Ranking minibinder variants against Spore-associated protein A

The target is Spore-associated protein A from Streptomyces.

Target sequence: MLKKSLAVAAATGMLALGSTTALAASKSTQLSNGVLTISADDGCTVSGNCGLYYSATTYKKTGGSTVSVQLAMTTGNALYTDSLKSISAGQTLSKSWGGLRKSDTADCTIAGYMKASTGNYYTPNLNVC

Starting binder sequence: SYQEYQDYVRENGPFSKDPELRKIGYRLLLFVNKVIAGEADDAVLRAKIAAFKAAVEAWKASQ

Structure prediction before any mutation:
Amino acid sequence: MLKKSLAVAAATGMLALGSTTALAASKSTQLSNGVLTISADDGCTVSGNCGLYYSATTYKKTGGSTVSVQLAMTTGNALYTDSLKSISAGQTLSKSWGGLRKSDTADCTIAGYMKASTGNYYTPNLNVC
Amino acid sequence: SYQEYQDYVRENGPFSKDPELRKIGYRLLLFVNKVIAGEADDAVLRAKIAAFKAAVEAWKASQ
């Protein structure tokens, strides 16, 4: 039992939920059938352009029936949307929003959304400055 | 509850056919999250939700 926990526990819920170590880097919402995450990296580290951030919305489906989803992200000034995609349990979908200017956010924050056939879901706010 | 505010705003805002309701919706969802995090005033949120509901009803009446 303990041997698996060392290799797996470091990788399982704690490191996946260990998004807390990079609070400026991601925020997640636990759903009954998966995890919806908004993430961002500072443009200083990605491209050398410190005025940018590079974000993505990610849905990892851990249970439930196959559904259609549309991932999205809002800056408070605009909504960025992916195309409609199908996802089954065990799969992960991610949509990169690319490099966007920190100055184009309404208040240095973004949030992820997912429109699904089963409902609408959202992440907490993520600070990108 | 804040969940009820979030659900209402999601349903009527960010994916609305009306571009003005979309714009209000994006900002309002971010504001609800601030209130949940203790970073903004609950009374201000209730006022914004009331105004949003009025805007939604006005849009519906214009259809």
């Amino acid at each position: 039992m303990l041997k698996k926990s060392l290799a797996v526990a470091a990788a399982t819920g704690m490191l996946a939920l260990g998004s807390t170590t990079a609070l400026a880097a991601s925020k997640s919402t636990q759903l009954s059938n998966g995890v919806l995450t908004i993430s961002a990296d500072d443009g200083c580290t990605v491209s050398g352009n410190c005025g940018l951030y590079y974000s993505a919305t990610t849905y990892k489906k851990t249970g439930g029936s196959t559904v259609s989803v549309q991932l999205a992200m809002t800056t408070g000034n605009a909504l960025y949307t992916d195309s409609l995609k199908s996802i089954s349990a065990g799969q992960t979908l991610s949509k990169s929003w690319g490099g966007l200017r920190k100055s184009d956010t309404a208040d240095c924050t973004i949030a992820g959304y997912m429109k699904a056939s089963t409902g609408n879901y959202y992440t907490p706010n993520l600070n990108v400055c | 509850s804040y969940q009820e505010y979030q659900d209402y705003v999601r349903e009527n805002g960010p994916f609305s056919k009306d571009p003005e309701l979309r714009k209000i919706g994006y900002r309002l969802l971010l504001f609800v999250n601030k209130v949940i995090a203790g970073e903004a005033d609950d009374a201000v949120l209730r006022a914004k939700i009331a105004a949003f509901k009025a805007a939604v009803e006005a849009w519906k009446a214009s259809q």

All structures and binding effects described here are computed predictions, and none is an experimental measurement.

Q: In the starting binder, L30 on helix 2 rests against the target's T74, and its backbone hydrogen-bonds to the target's N125. What does L30→F do?

A: Predicted binding is much weaker, so the starting design remains the current lead. The candidate cannot be placed reliably on the target, which leaves its contacts unknown. The ring may be too bulky for the space that leucine fills.

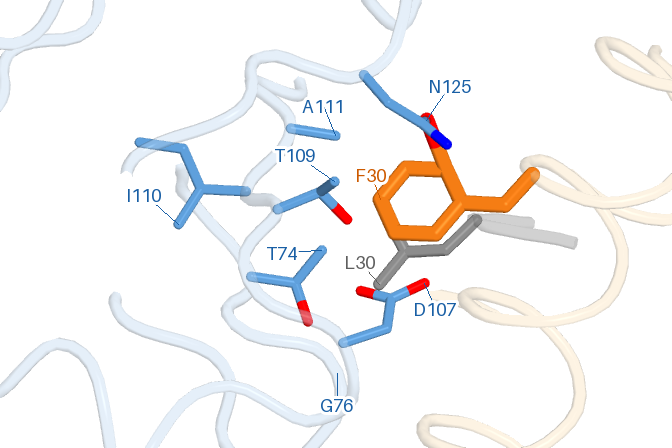
L30→F near target residues T74, G76, D107, T109, I110, A111 and N125, with the old side chain gray, the new one orange and the target's residues blue. Each close-up shows one of several predicted models, with close polar atoms joined by dashes; a bond that most other predictions lack is treated as absent in the text.

Q: On helix 1, the binder's Q6 lies against the target's Y122. How does Q6→Y fare?

A: It weakens predicted binding and is set aside. No dependable bound structure emerges, so we can only suppose that a rigid tyrosine fits beside Y122 less easily than a flexible glutamine.

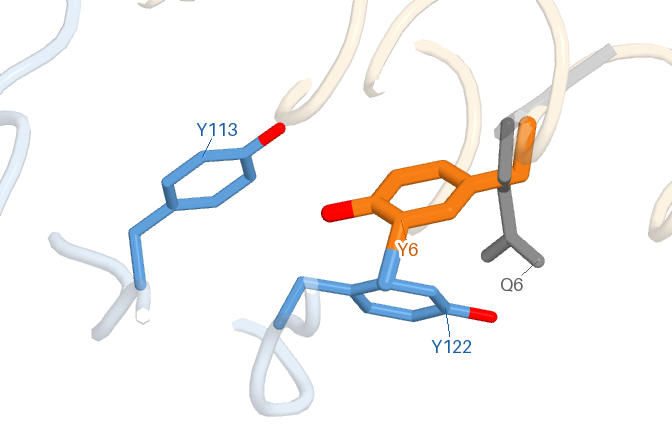
Q6→Y beside the target's Y113 and Y122.

Q: The binder's E11, also on helix 1, only grazes the target's N120. What follows from E11→D?

A: Predicted binding is weaker, and the binder's position becomes uncertain. Aspartate keeps the charge on a shorter chain, so reach may matter, but such a faint original contact does not really explain the result.

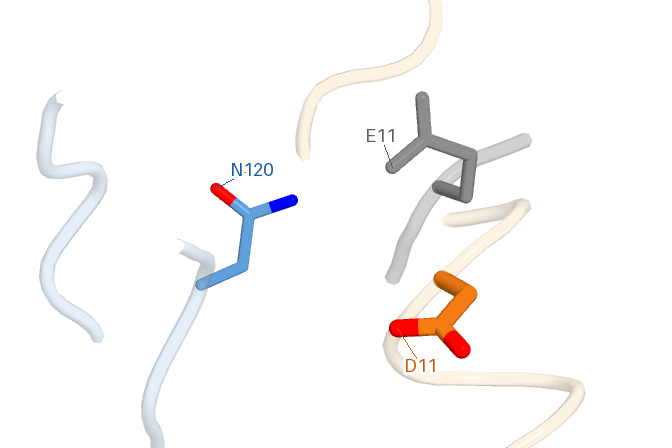
E11→D with the target's N120.

Q: N33 on the binder's helix 2 hydrogen-bonds to the target's T123 backbone and to N125, against which it also sits. What happens with N33→L?

A: This candidate is predicted to bind much more weakly, with no trustworthy arrangement of the complex. Leucine is close to asparagine in size, but its side chain cannot form hydrogen bonds, probably leaving those polar target groups without a partner.

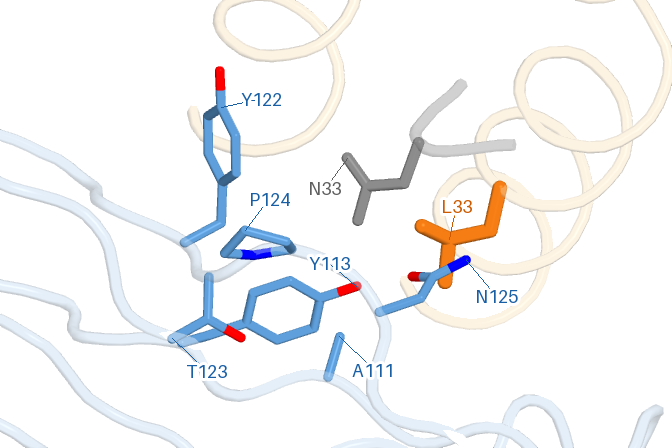
N33→L, laid onto the earlier design's pose, with target residues A111, Y113, Y122, T123, P124 and N125.

Q: The binder's L29, on helix 2, has no consistent contact with the target. What about L29→Y?

A: Predicted binding weakens, and the model settles on no convincing placement. The contacts offer no explanation, though a larger side chain could crowd the interface or disturb the binder's own packing.

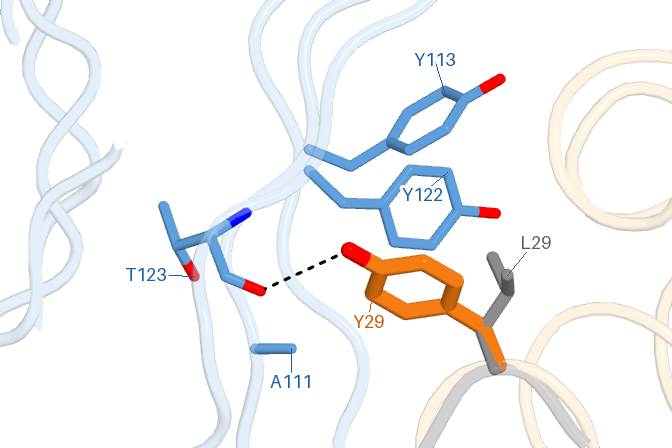
L29→Y near the target's A111, Y113, Y122 and T123.

Q: Return to the binder's N33, with its hydrogen bonds to the target's T123 backbone and N125. How does N33→S compare with the current lead?

A: Its predicted binding is much weaker, and its bound geometry is unresolved. Serine is polar, but probably too short to bridge the same partners. Together with the leucine result, this suggests that the site needs both the reach and the hydrogen bonding of asparagine's amide.

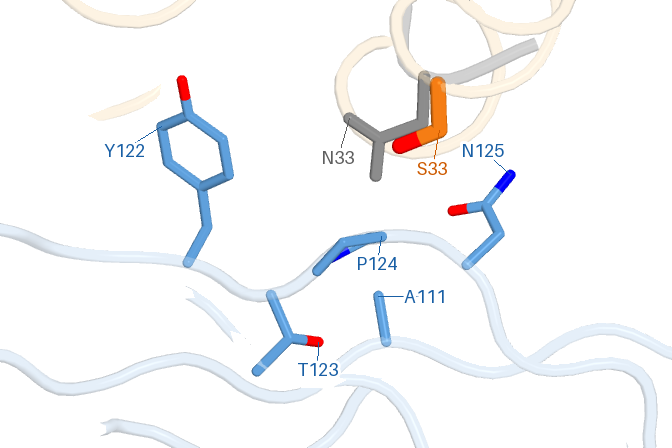
N33→S, laid onto the earlier design's pose, with target residues A111, Y122, T123, P124 and N125.

Q: R27 on the binder's helix 2 leans on G76 in a target loop, hydrogen-bonding to that residue's backbone and to N77. What does R27→Y bring?

A: Predicted binding is about the same, and the current lead keeps arginine. Y27 forms a backbone-to-backbone hydrogen bond with G76. Elsewhere, the binder's P14 meets the target's L79, its Y26 backbone bonds to the target's T74, and its L30 touches the target's I110. These gains may offset the loss of arginine's contacts.

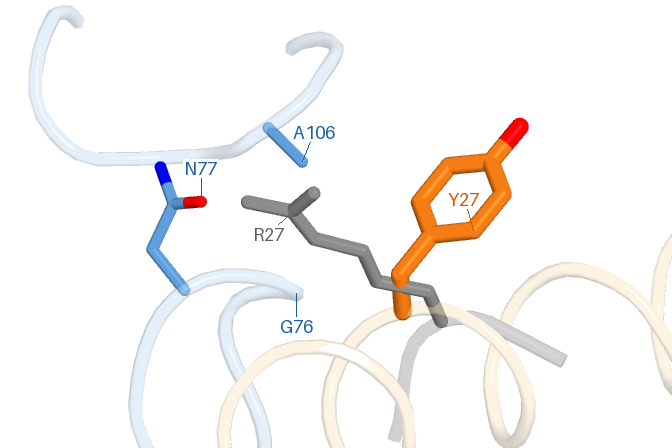
R27→Y with the target's G76, N77 and A106.

Q: F15, in the binder's loop, lies against the target's strand residues L79 and K115. What is the effect of F15→E?

A: Predicted binding is much stronger, and this candidate becomes the current lead. E15 makes no persistent target contact here, so direct contacts do not explain the gain. One possibility is that a negative charge suits the neighborhood of the positive K115 better than an aromatic ring does.

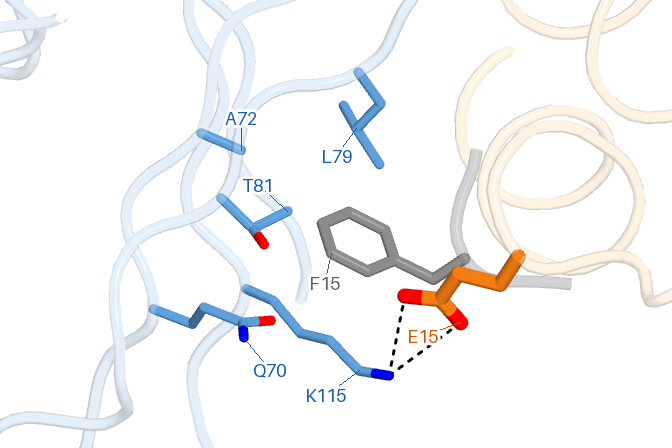
F15→E near target residues Q70, A72, L79, T81 and K115.

Q: In the current lead, now carrying E15, D7 on helix 1 hydrogen-bonds to the target's Y122. Where does D7→E take us?

A: To much weaker predicted binding, so aspartate stays. E7 instead touches and hydrogen-bonds to the target's N120. The binder's R10 also comes against N120, while its Q3 loses a hydrogen bond to that residue's backbone. The extra methylene seems to carry the carboxylate away from Y122 and rearrange its neighbors.

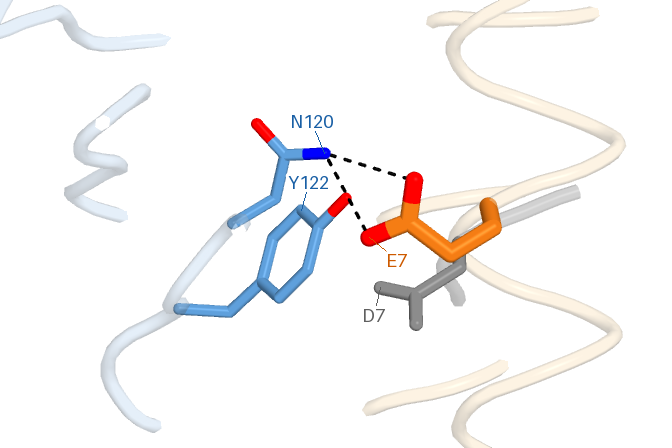
D7→E beside the target's N120 and Y122.

Q: The binder's L30 now nestles against the target's T74 and A111, with its backbone still bonded to N125. What comes of L30→Q?

A: Binding is predicted to be much weaker. Q30 keeps the backbone bond and adds a hydrogen bond to the target's T109, but gives up the packing with T74 and A111. A polar contact is apparently a poor exchange for that nonpolar fit.

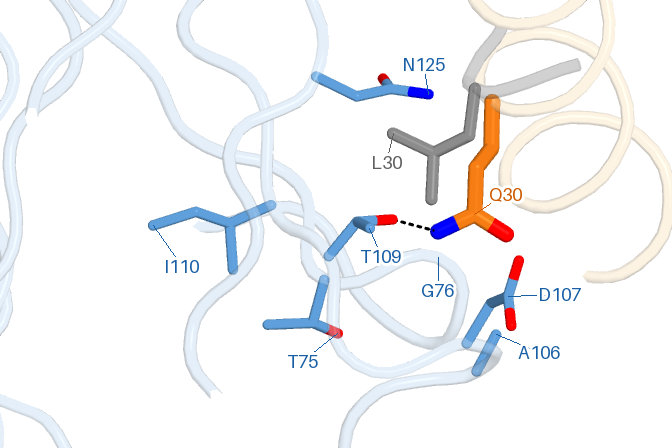
L30→Q among target residues T75, G76, A106, D107, T109, I110 and N125.

Q: Take the same binder leucine, next to the target's T74 and A111. What does L30→R give?

A: It gives much weaker predicted binding, and leucine is retained. There is no reliable complex to inspect, but a long, charged side chain is likely costly to bury where a compact hydrophobic one sat.

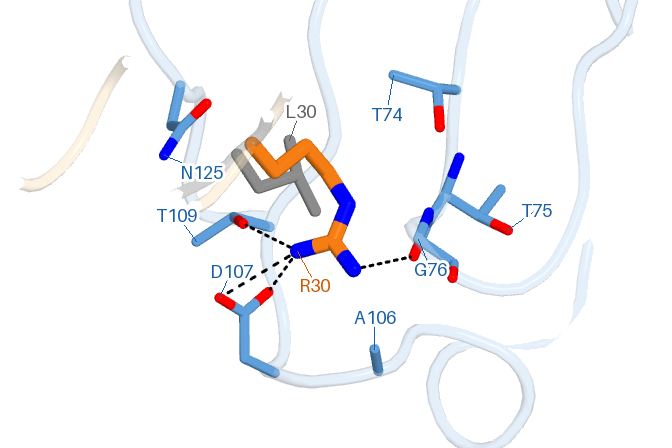
L30→R among target residues T74, T75, G76, A106, D107, T109 and N125.

Q: In the current lead, R27 touches the target's G76 and A106 and hydrogen-bonds to the G76 backbone and N77. How does R27→L do?

A: Predicted binding comes out weaker. L27 still touches G76, but the hydrogen bonds and the contact with A106 are gone. Unlike tyrosine earlier, it gains nothing elsewhere, which may account for the difference.

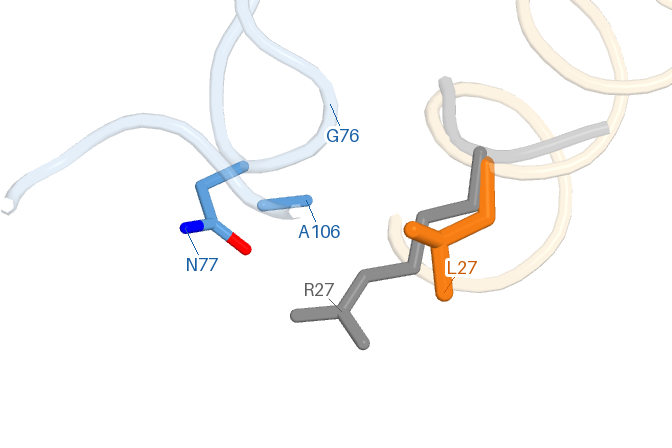
R27→L with the target's G76, N77 and A106.

Q: Y26 on the binder's helix 2 lies along the target's G76, N77, A78 and L79. What happens with Y26→M?

A: Predicted binding is stronger, so M26 joins E15 in the current lead. Methionine touches the same target residues, so the contacts alone do not say why. Its flexible, nonpolar chain may follow this stretch more closely than a rigid ring can.

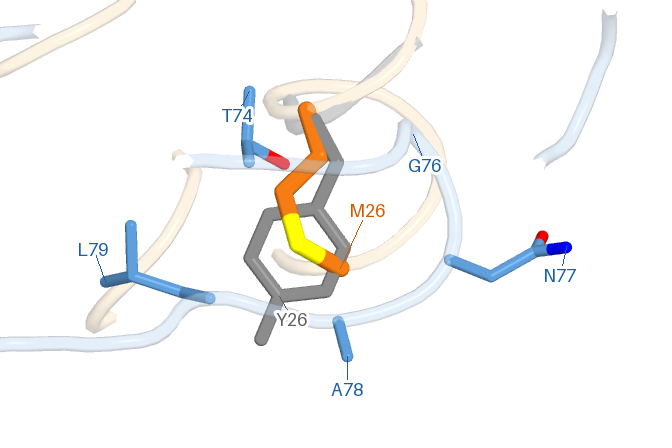
Y26→M alongside target residues T74, G76, N77, A78 and L79.

Q: With M26 beside it, the binder's R27 retains its hydrogen bonds to the target's G76 backbone and N77, and its packing with G76 and A106. What about R27→W?

A: The mutation makes predicted binding much weaker. W27 merely brushes G76 and A106, although the binder's L30 gains contact with G76. Like leucine, and unlike tyrosine, tryptophan leaves position 27 without a hydrogen bond to this target loop, suggesting that such an attachment matters.

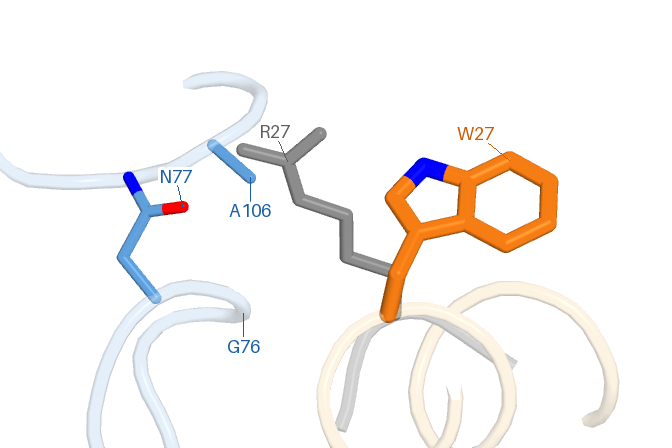
R27→W with the target's G76, N77 and A106.

Q: L30 in the current lead sits against the target's T74, I110 and A111, with its backbone bonded to N125. How does L30→N turn out?

A: Predicted binding is much weaker. N30 hydrogen-bonds to the target's D107 and T109 in place of leucine's contacts. The binder's R27 loses its packing with the target's G76, while its R10 gains contact with the target's Y113. As with glutamine, an amide seems unable to replace the hydrophobic fit.

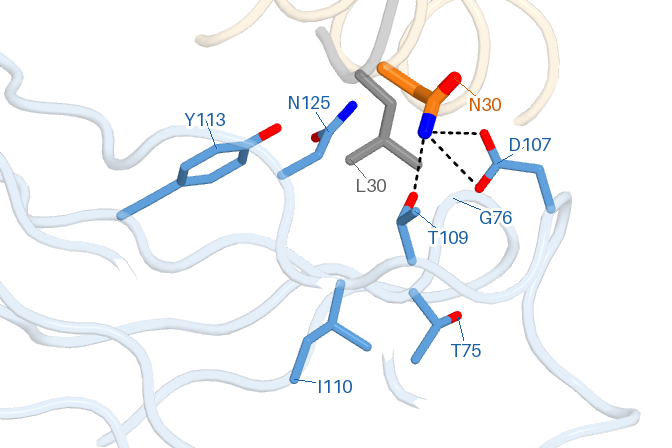
L30→N among target residues T75, G76, D107, T109, I110, Y113 and N125.

Q: What does L30→R do in the binder carrying M26, where leucine touches the target's T74, I110 and A111?

A: Here too, predicted binding is much weaker. R30 lies against the target's T74 and G76, forms a salt bridge with D107, and hydrogen-bonds to the T75 and T109 backbones and the T109 side chain, while its own backbone still bonds to N125. However, packing is lost between binder P14 and target L79, and between binder R27 and target G76. The new polar contacts probably fail to repay that disruption and the cost of stripping water from arginine.

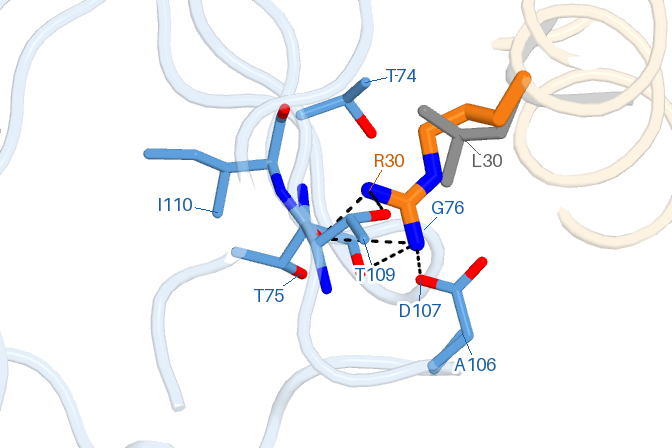
L30→R among target residues T74, T75, G76, A106, D107, T109 and I110.

Q: On helix 1 of the current lead, R10 rests against the target's Y122. What is the result of R10→F?

A: Predicted binding strengthens, and the mutation is kept. F10 contacts the target's Y113, K115, N120 and Y122, though the binder's L30 no longer touches the target's A111. The ring plausibly suits a patch lined with tyrosines, and removing a positive charge near K115 may also help.

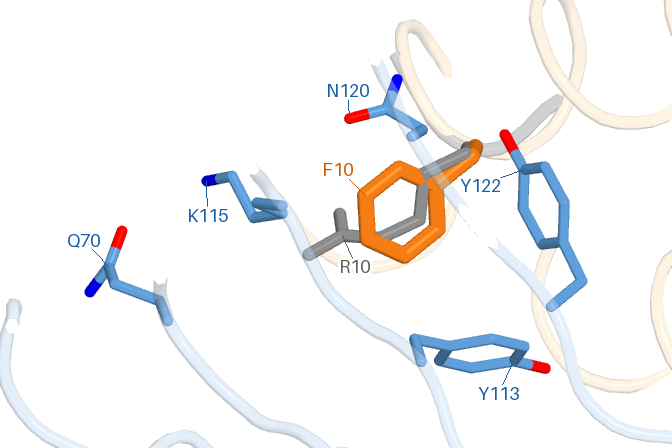
R10→F among target residues Q70, Y113, K115, N120 and Y122.

The best design overall carries R10→F/F15→E/Y26→M, and its predicted binding is much stronger than that of the starting binder.

Final binder sequence: SYQEYQDYVFENGPESKDPELRKIGMRLLLFVNKVIAGEADDAVLRAKIAAFKAAVEAWKASQ

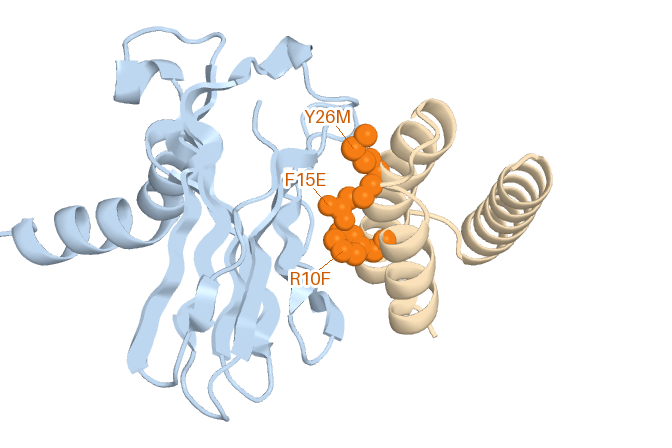
The whole final complex, with the target pale blue, the binder pale orange and the side chains that differ from the start as orange spheres.

The final complex is modelled with confidence, and it suggests what this target wants from a binder. On helix 1, the predictions favor phenylalanine at position 10, against the target's Y113, K115, N120 and Y122. Around it, the binder's Q6 and D7 engage Y122 and its E11 hydrogen-bonds to N120. Length appears to matter as well as charge, with aspartate preferred at 7 and glutamate at 11. In the binder's loop, P14 touches the target's L79, and glutamate is favored over phenylalanine at 15. In the final complex, E15 also meets L79 and forms a salt bridge with the target's K115.

On helix 2, the predictions favor a flexible, nonpolar methionine at 26, along the target's T74 and G76 to L79. Position 27 appears to need a hydrogen bond to the target's G76 loop, which arginine supplies, with tyrosine about equal where it is tried. Position 30 favors a compact, hydrophobic leucine against the target's T74, and position 33 an asparagine bridging the target's T123 backbone and N125. The binder's L29 touches the target's Y113, and its K34, which is never varied, pairs with the target's D107.

The predictions argue against phenylalanine, amides or arginine at binder position 30, leucine or serine at 33, leucine or tryptophan at 27, and tyrosine at 6 or 29. At position 30 especially, they favor a well-fitting nonpolar side chain over added hydrogen bonds or a salt bridge.